The target is the 4-vinyl reductase 4VR domain-containing protein from Candidatus Jordarchaeia archaeon.

Target sequence: MSMIDANLAVLFLKQSFEDVGKVFGPSYIKLLVDYAKQFEAEKLGELPPAEIQTLDDVVNYILKNLDRYPRGYCALVFGNAKADSKIEGATGAAWKRSGLNALKQLMQASGLLGETLELKEALEKSQEFAKSINMAAQLQFIKESEDTVSVVVEKCPFTDSCEAFDREGISRVAGRRECANLICYTAAAQLVTGKQCDYSLVRNEGKCVGKIFLV

Starting minibinder: MKIKSGLNLAGLYVLAVEIRKMSPDDTEEDIKKKAEDALNDLKEKNPDDEELREDIDSFLESDEFDELVSLISKYNSGEAKSSDVLLFIQDLS

Predicted structure:
């Protein structure tokens, strides 16, 4: 597996959180950056340079240090979730909207849009697409009904972020509404099915079970 | 001030996918053609997106594209890291 998929994850999250920042403003971005720096410092065992102040700065720092911490994208996920907890915002909705915007051009170019698929098939096609661009998490999709698919997260690339949340006791941890896996797959399912989709997630003792459903 | 060549996230992902398919035996000419083909395909499959088309055309004619091709060649030969390529690509967005 090449280092490009970790780098692509960083770039995808950068775009996502820039778009969220357009909704919640520069105070949200400042918090995200500060918390991402805190997370990265813990993983590298050293403080980032003081001049790292912007989202671009911290993204560049993370990218340069992926050889030391290959899951550097977790710093951005942690930064967003902790920033969200401080501003009581609906950052998950803005993140889903960003994912819709980002994926539309890619999935249209790949021939995935323009077919009517049932929900589970749409999710499986979306996973095939994610694999083709080295962005696939290991998810299992279990059909519950025509409108609902259960999602088992087998090997989550974002575990470091969620463990840090659990350790800090962040009040929104139990909800897991801002899950990078489920936000992206919900957005993709919405594009492929042409129908509104949403998700729920339960995290218990480090295990995540989600649902993606038609609204 | 650097003139932004203006690739959006879709362009960046298309390039990253194409870079993954490349062989260490690819010449700079091979790399350039593969990258051009991938971006032109993205353009052709989004015919109603004039901004995307214009951004791709501008990038393909830019010095930044030639620099990217050279950097991908160094990555394929082991002289550069993947992070070097993606930091360069990030600067294009």
């Amino acid at each position: 597996m090449s280092m490009i998929d970790a780098n692509l994850a960083v770039l995808f999250l950068k775009q996502s959180f820039e778009d969220v920042g357009k909704v919640f403003g520069p105070s949200y971005i400042k918090l995200l950056v500060d918390y991402a720096k805190q997370f990265e410092a813990e993983k590298l065992g050293e403080l980032p340079p003081a001049e790292i102040q912007t989202l671009d700065d911290v993204v560049n720092y993370i990218l340069k240090n992926l050889d030391r911490y290959p899951r550097g994208y977790c710093a951005l996920v942690f930064g967003n979730a902790k920033a969200d907890s401080k501003i009581e915002g609906a950052t998950g909705a803005a993140w889903k909207r960003s994912g819709l915007n980002a994926l539309k051009q890619l999935m249209q170019a790949s021939g995935l849009l323009g077919e009517t698929l049932e929900l589970k098939e749409a999710l499986e096609k979306s996973q095939e697409f994610a694999k083709s661009i080295n962005m696939a998490a290991q998810l299992q999709f279990i059909k519950e009904s025509e409108d609902t698919v259960s999602v088992v997260v087998e090997k989550c690339p974002f575990t470091d972020s969620c463990e840090a949340f659990d350790r800090e006791g962040i009040s929104r941890v139990a909800g897991r509404r801002e899950c990078a896996n489920l936000i992206c797959y919900t957005a993709a399912a919405q594009l492929v099915t042409g129908k509104q989709c949403d998700y729920s997630l339960v995290r218990n003792e480090g295990k995540c079970v989600g649902k993606i459903f038609l609204v | 001030m650097k003139i932004k060549s203006g690739l959006n996230l879709a362009g960046l992902y298309v390039l990253a996918v194409e870079i993954r398919k490349m062989s260490p035996d690819d010449t700079e000419e091979d790399i350039k053609k593969k990258a051009e083909d991938a971006l032109n395909d993205l353009k052709e499959k989004n015919p109603d997106d004039e901004e995307l088309r214009e951004d791709i055309d501008s990038f393909l004619e830019s010095d930044e594209f030639d620099e990217l091709v050279s950097l991908i060649s160094k990555y394929n030969s082991g002289e550069a890291k993947s992070s070097d390529v993606l930091l360069f690509i990030q600067d294009l967005s």

All structures and binding effects described here come from computation rather than measurement.

The first mutant carries isoleucine in place of Ala10, in the binder's first helix, and is predicted to underperform the starting design in binding the target. Neither version can be placed on the target with confidence, so contacts cannot explain the difference. The starting design remains the incumbent, the best design so far.

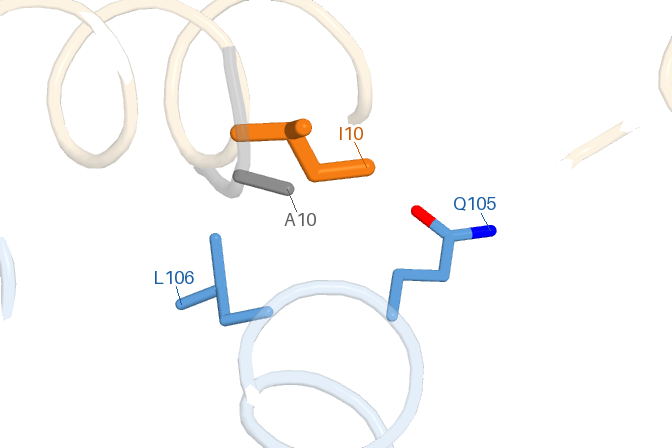
Isoleucine in place of Ala10, with the old side chain in gray, the new one in orange and target residues Gln105 and Leu106 in blue. Each close-up shows one of several predicted models, with close polar atoms joined by dashes; the text counts only contacts that most of the models share.

With histidine in place of Gln90, in the fifth helix, the incumbent is expected to be outperformed. A credible pose emerges where there was none. The histidine rests against target Leu11, Lys14, Asp56, Val59 and Leu63, and hydrogen bonds to target Asn60. This patch mixes hydrophobic and polar groups, which probably suits a compact ring that offers both a flat packing surface and hydrogen-bonding nitrogens. The replacement is carried forward.

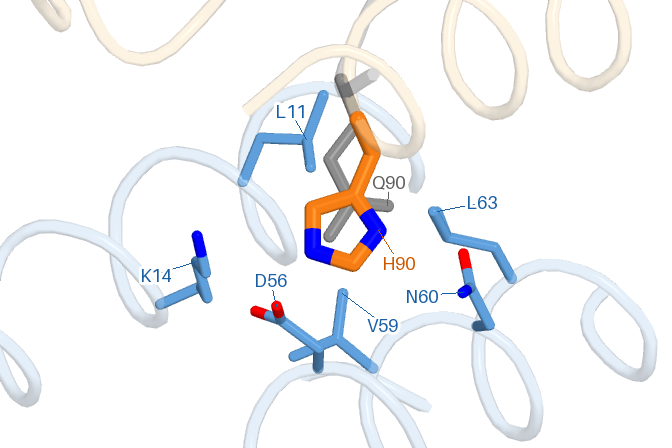
Histidine in place of Gln90, with target Leu11, Lys14, Asp56, Val59, Asn60 and Leu63.

Set against the incumbent, isoleucine in place of Leu52 is equivalent in predicted binding. The leucine, in the third helix, only grazes target Gln105, and the isoleucine makes no lasting contact. Moving the branch point of so peripheral a side chain appears to matter little. The binder keeps Leu52.

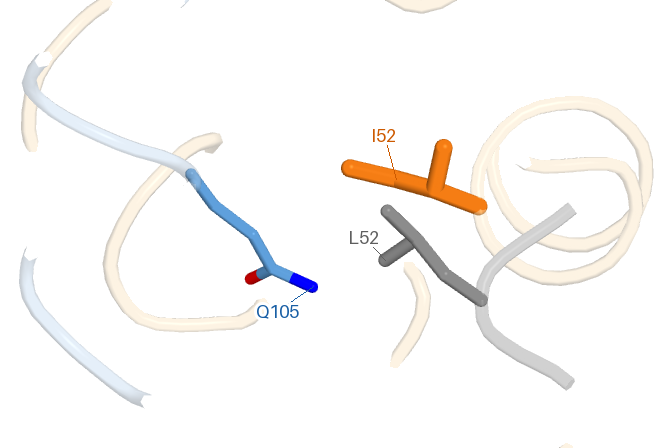
Isoleucine in place of Leu52, with target Gln105.

Introduced into the second helix, lysine in place of Asp41 produces no net change in computed binding. Neither side chain engages the target consistently, which may be why reversing the charge is tolerated. Elsewhere, binder Leu86 picks up a contact with target Leu63, without evident benefit. The replacement is not kept.

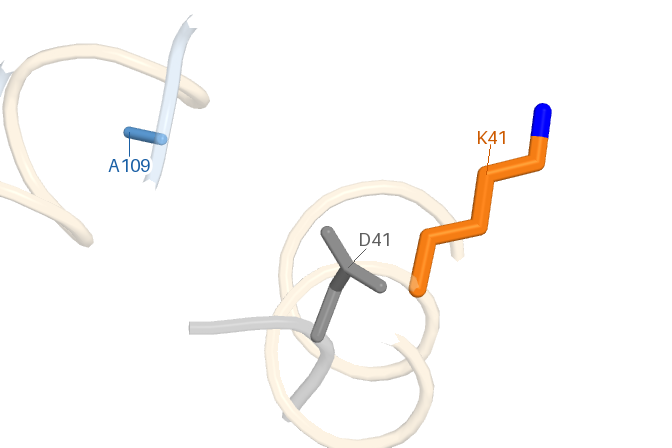
Lysine in place of Asp41, with target Ala109.

If you put methionine in place of Leu12 and glutamate in place of Leu86, predicted binding goes down. In the incumbent, Leu12 of the first helix lies against target Leu8, and Leu86 of the fifth against target Asn7 and Leu11. The mutant has no reliable pose. Bringing a carboxylate up to a leucine surface is a plausible cause, but the methionine arrives with it and their effects cannot be separated. Both are dropped.

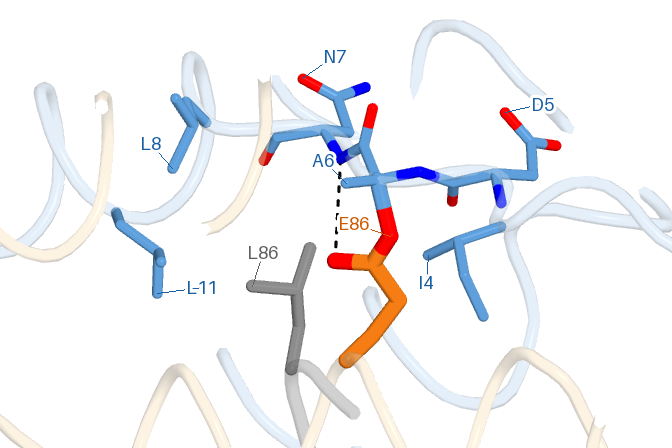
Glutamate in place of Leu86, with target residues including Ile4, Asn7, Leu8 and Leu11.

Once leucine is introduced in place of Lys45, the design becomes a weaker binder in the model. The lysine, in the second helix, leans on target Ala109, whereas with leucine the docking of the whole binder becomes uncertain. A contact with alanine might seem to invite a hydrophobic residue, but lysine already supplies a hydrocarbon stem, and its reach or charged tip may matter too. The binder keeps Lys45.

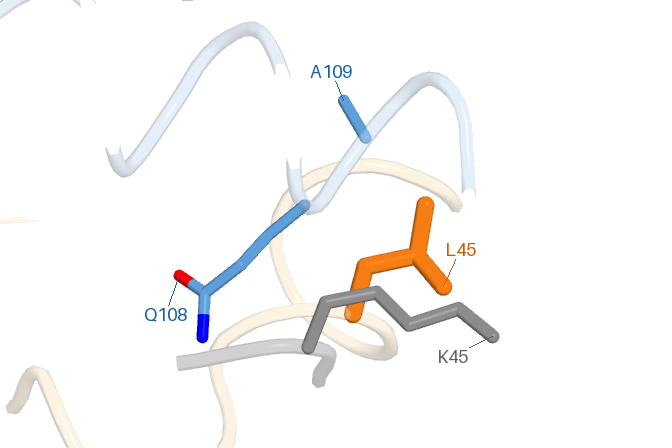
Leucine in place of Lys45, with target Gln108 and Ala109.

The mutant carrying methionine in place of Asp41 is predicted to match the incumbent. Like the aspartate, the methionine finds no stable partner on the target. Acidic, basic and hydrophobic side chains all fare alike here, suggesting that this second-helix position lies outside the working interface. The incumbent is unchanged.

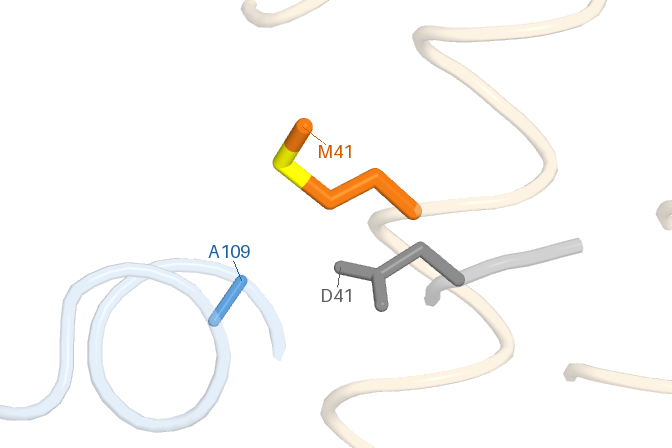
Methionine in place of Asp41, with target Ala109.

If isoleucine goes in place of Lys45, the incumbent is expected to be the better binder by far. The lysine's contact with target Ala109 again gives way to a complex with no dependable arrangement. Both branched hydrophobic replacements lose, which supports a preference for a long, flexible, charged side chain. Isoleucine's branching next to the backbone is also less comfortable in a helix and may account for the larger loss. The lysine stays.

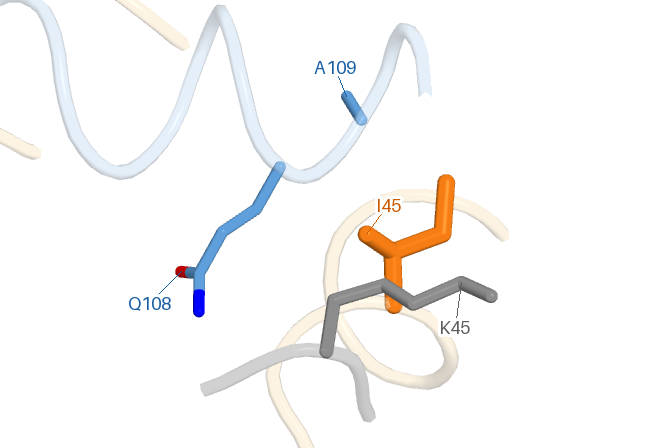
Isoleucine in place of Lys45, with target Gln108 and Ala109.

Compared with the incumbent, glutamate in place of His90 is far weaker in predicted binding. The histidine sits among target Leu11, Lys14, Asp56, Val59 and Leu63 and bonds to Asn60, while the glutamate mutant has no convincing pose. Target Lys14 might look like a partner for an acid, but repulsion from target Asp56 and the cost of burying a charge probably outweigh that attraction. The histidine is retained.

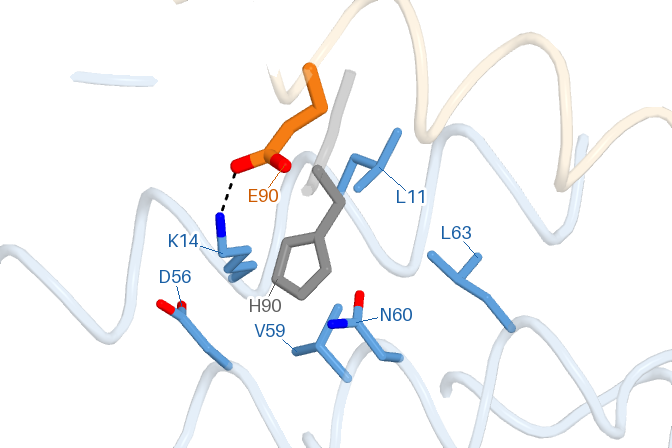
Glutamate in place of His90, with target Leu11, Lys14, Asp56, Val59, Asn60 and Leu63.

Introduced into the incumbent, valine in place of Leu86 leaves modelled binding about the same. The valine preserves the leucine's contacts with target Asn7 and Leu11 and adds Leu63, while binder Leu52 settles against target Gln105. The added contacts bring no clear gain, though the result suggests that leucine's full bulk is unnecessary here. The valine is not adopted.

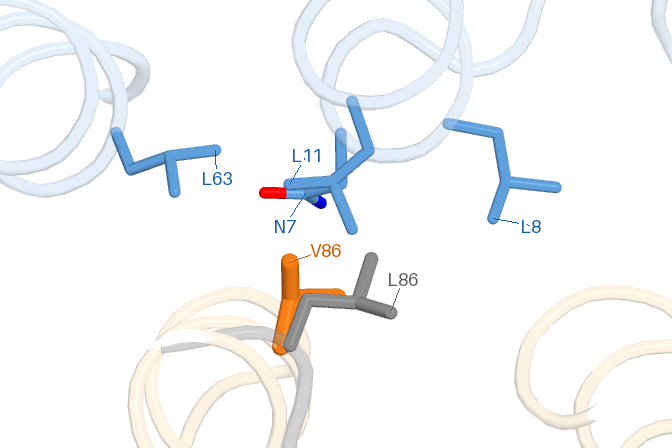
Valine in place of Leu86, with target Asn7, Leu8, Leu11 and Leu63.

If you put alanine in place of Ser82, in the fifth helix, predicted binding stays put. The serine hydrogen bonds to target Asn7, and the alanine, lacking a hydroxyl, touches target Met3 instead. A small hydrophobic contact seems to compensate for the lost polar one. The binder keeps Ser82.

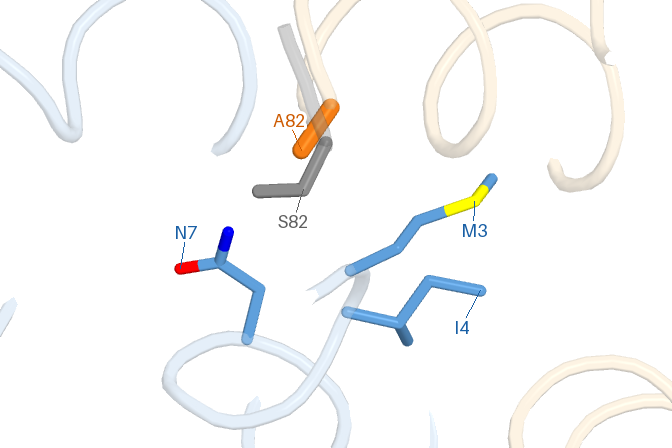
Alanine in place of Ser82, with target Met3, Ile4 and Asn7.

Once tyrosine stands in place of His90, the design is predicted to bind more weakly. The tyrosine still meets target Leu11 and Lys14, and hydrogen bonds to that lysine, but gives up the histidine's contacts with target Asp56, Val59, Asn60 and Leu63. Binder Leu87 also parts from target Asn60. An aromatic ring alone is apparently not enough, and the longer phenol may fit poorly where histidine bridges these two stretches of the target. The replacement is dropped.

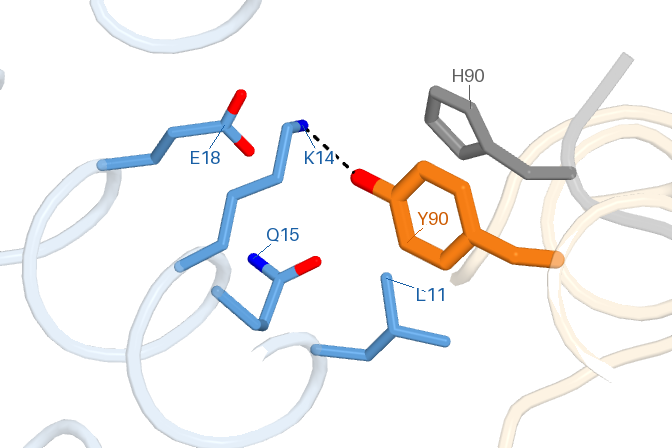
Tyrosine in place of His90, with the old binder overlaid on the new pose and target Leu11, Lys14, Gln15 and Glu18 drawn.

The mutant carrying methionine in place of Leu9, in the first helix, is predicted to outperform the incumbent. The leucine contacts target Phe12, whereas the methionine lies against target Leu11, and binder Arg20, farther along the helix, gains a contact with target Asn134. An unbranched, flexible side chain may follow this hydrophobic surface more easily and let the helix seat better. This mutant becomes the incumbent.

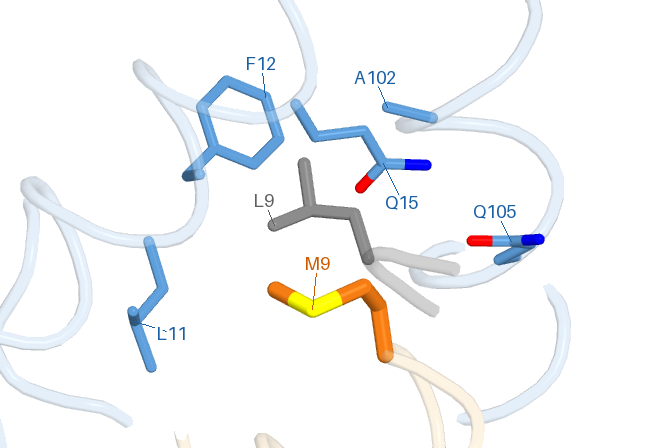
Methionine in place of Leu9, with target Leu11, Phe12, Gln15, Ala102 and Gln105.

With alanine in place of Leu86, the incumbent is expected to be surpassed. In the current pose the leucine touches target Asn7, Leu8 and Leu63, and the alanine retains only Asn7. The gains lie elsewhere: binder Leu42 and Asn46 reach target Gln105, and binder His90 packs against target Asn60, although binder Arg20 loses target Asn134. Removing bulk may let the surrounding surfaces close together, something the smaller trim to valine, made in an earlier incumbent, perhaps does not achieve. The alanine is carried forward.

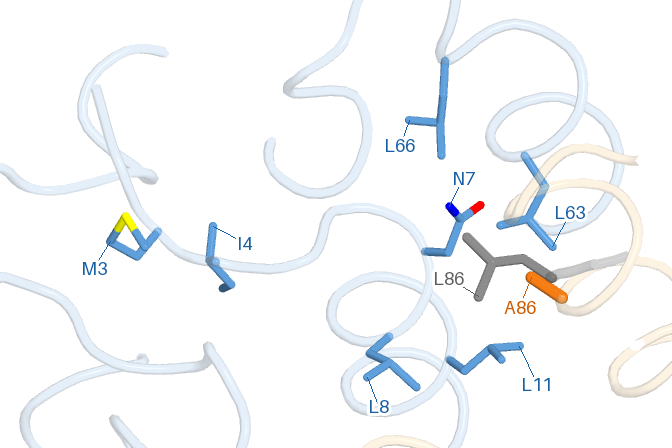
Alanine in place of Leu86, with target residues including Asn7, Leu8, Leu11 and Leu63.

Against the incumbent, glutamine in place of Asp49 is weaker in computed binding. This loop residue hydrogen bonds to target Gln105 in either form, and the glutamine packs against it as well. However, binder Met9 loses target Leu11, and binder Asn46 loses target Gln108. The longer, neutral side chain may gain its local contact by nudging other parts of the interface out of position. The binder keeps Asp49.

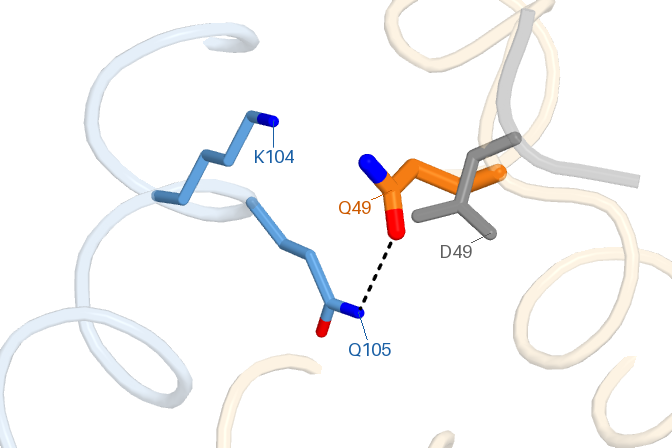
Glutamine in place of Asp49, with target Lys104 and Gln105.

Introduced together, asparagine in place of Met1 and phenylalanine in place of Tyr13 produce a predicted gain in binding. The binder's first residue has no persistent contact before or after. In the first helix, the phenylalanine meets the same target residues as the tyrosine: Leu8, Phe12, Leu106 and Ile133. Binder Ala86 gains target Leu63, while binder Leu42 loses target Gln105 and binder His90 loses its packing against target Asn60 and Leu63. Shedding a hydroxyl in such hydrophobic surroundings could help, but neither replacement is tested alone, so neither can take the credit. Both are carried forward.

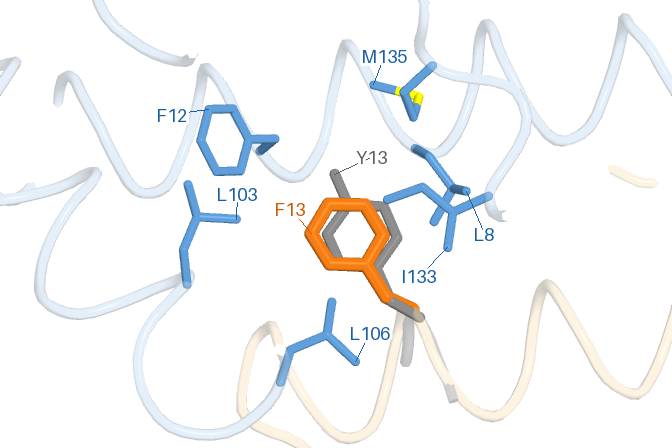
Phenylalanine in place of Tyr13, with target Leu8, Phe12, Leu103, Leu106, Ile133 and Met135.

If you put threonine in place of Ser82, predicted binding falls sharply. In this incumbent the serine nestles against target Met3 and Ile4 and hydrogen bonds to target Asn7, with backbone bonding involved too. The threonine holds none of these. Binder Lys81 also loses its salt bridge to target Asp67, and binder Met9 and Leu12 lose target Ala102 and Leu11, respectively. New contacts from binder Phe13 to target Met135 and from binder His90 to target Leu63 do not compensate. Since alanine is tolerated in an earlier incumbent, crowding by threonine's extra methyl group seems a likelier cause than lost hydrogen bonding alone. The serine stays.

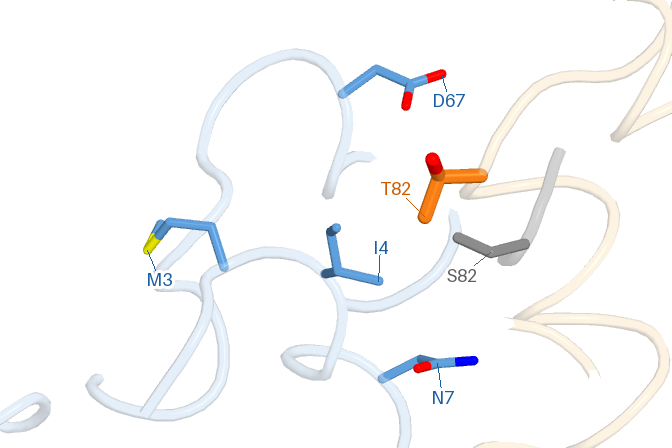
Threonine in place of Ser82, with target Met3, Ile4, Asn7 and Asp67.

The best design overall is: NKIKSGLNMAGLFVLAVEIRKMSPDDTEEDIKKKAEDALNDLKEKNPDDEELREDIDSFLESDEFDELVSLISKYNSGEAKSSDVALFIHDLS

It differs from the start by carrying Asn1, Met9, Phe13, Ala86 and His90. It is predicted to bind far better, and its interface is modelled with confidence.

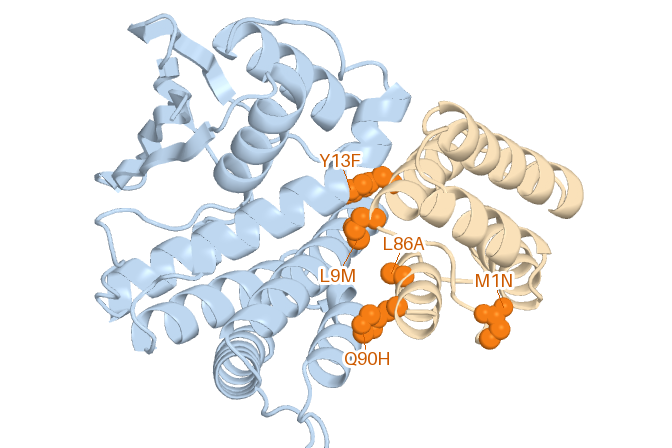
The whole final complex, with the target in pale blue, the binder in pale orange and the side chains that differ from the start as orange spheres.

The predictions favor a binder that covers the target's hydrophobic surface with its first helix. Binder Phe13 sits among target Leu8, Phe12, Leu106 and Ile133, and a flexible methionine at binder position 9 spans target Leu11, Phe12, Gln15 and Ala102. Binder Ala10, Leu12, Ala16 and Val17 fill in around them. Polar contacts border this core, with salt bridges from binder Arg20 to target Asp5 and from binder Lys81 to target Asp67, and hydrogen bonds from binder Asn8, Asn46 and Asp49 to target Gln105. Most of these supporting residues are never varied, so their importance is inferred from the pose.

On the binder's fifth helix, the predictions favor histidine at position 90, where it links target Leu11 and Lys14 with Asp56, Val59 and Asn60. They also favor small side chains nearby: alanine at 86, and serine at 82, with alanine a possible alternative there. Elsewhere in the binder they support keeping Ala10, Lys45 and Asp49, while the replacements tried at 41 and 52 make little difference. They argue against glutamate or tyrosine at 90, threonine at 82, isoleucine at 10, glutamine at 49, leucine or isoleucine at 45, and the pairing of methionine at 12 with glutamate at 86. Across these mutants, predicted binding benefits more from a side chain that fits its site than from one that is simply larger or more hydrophobic.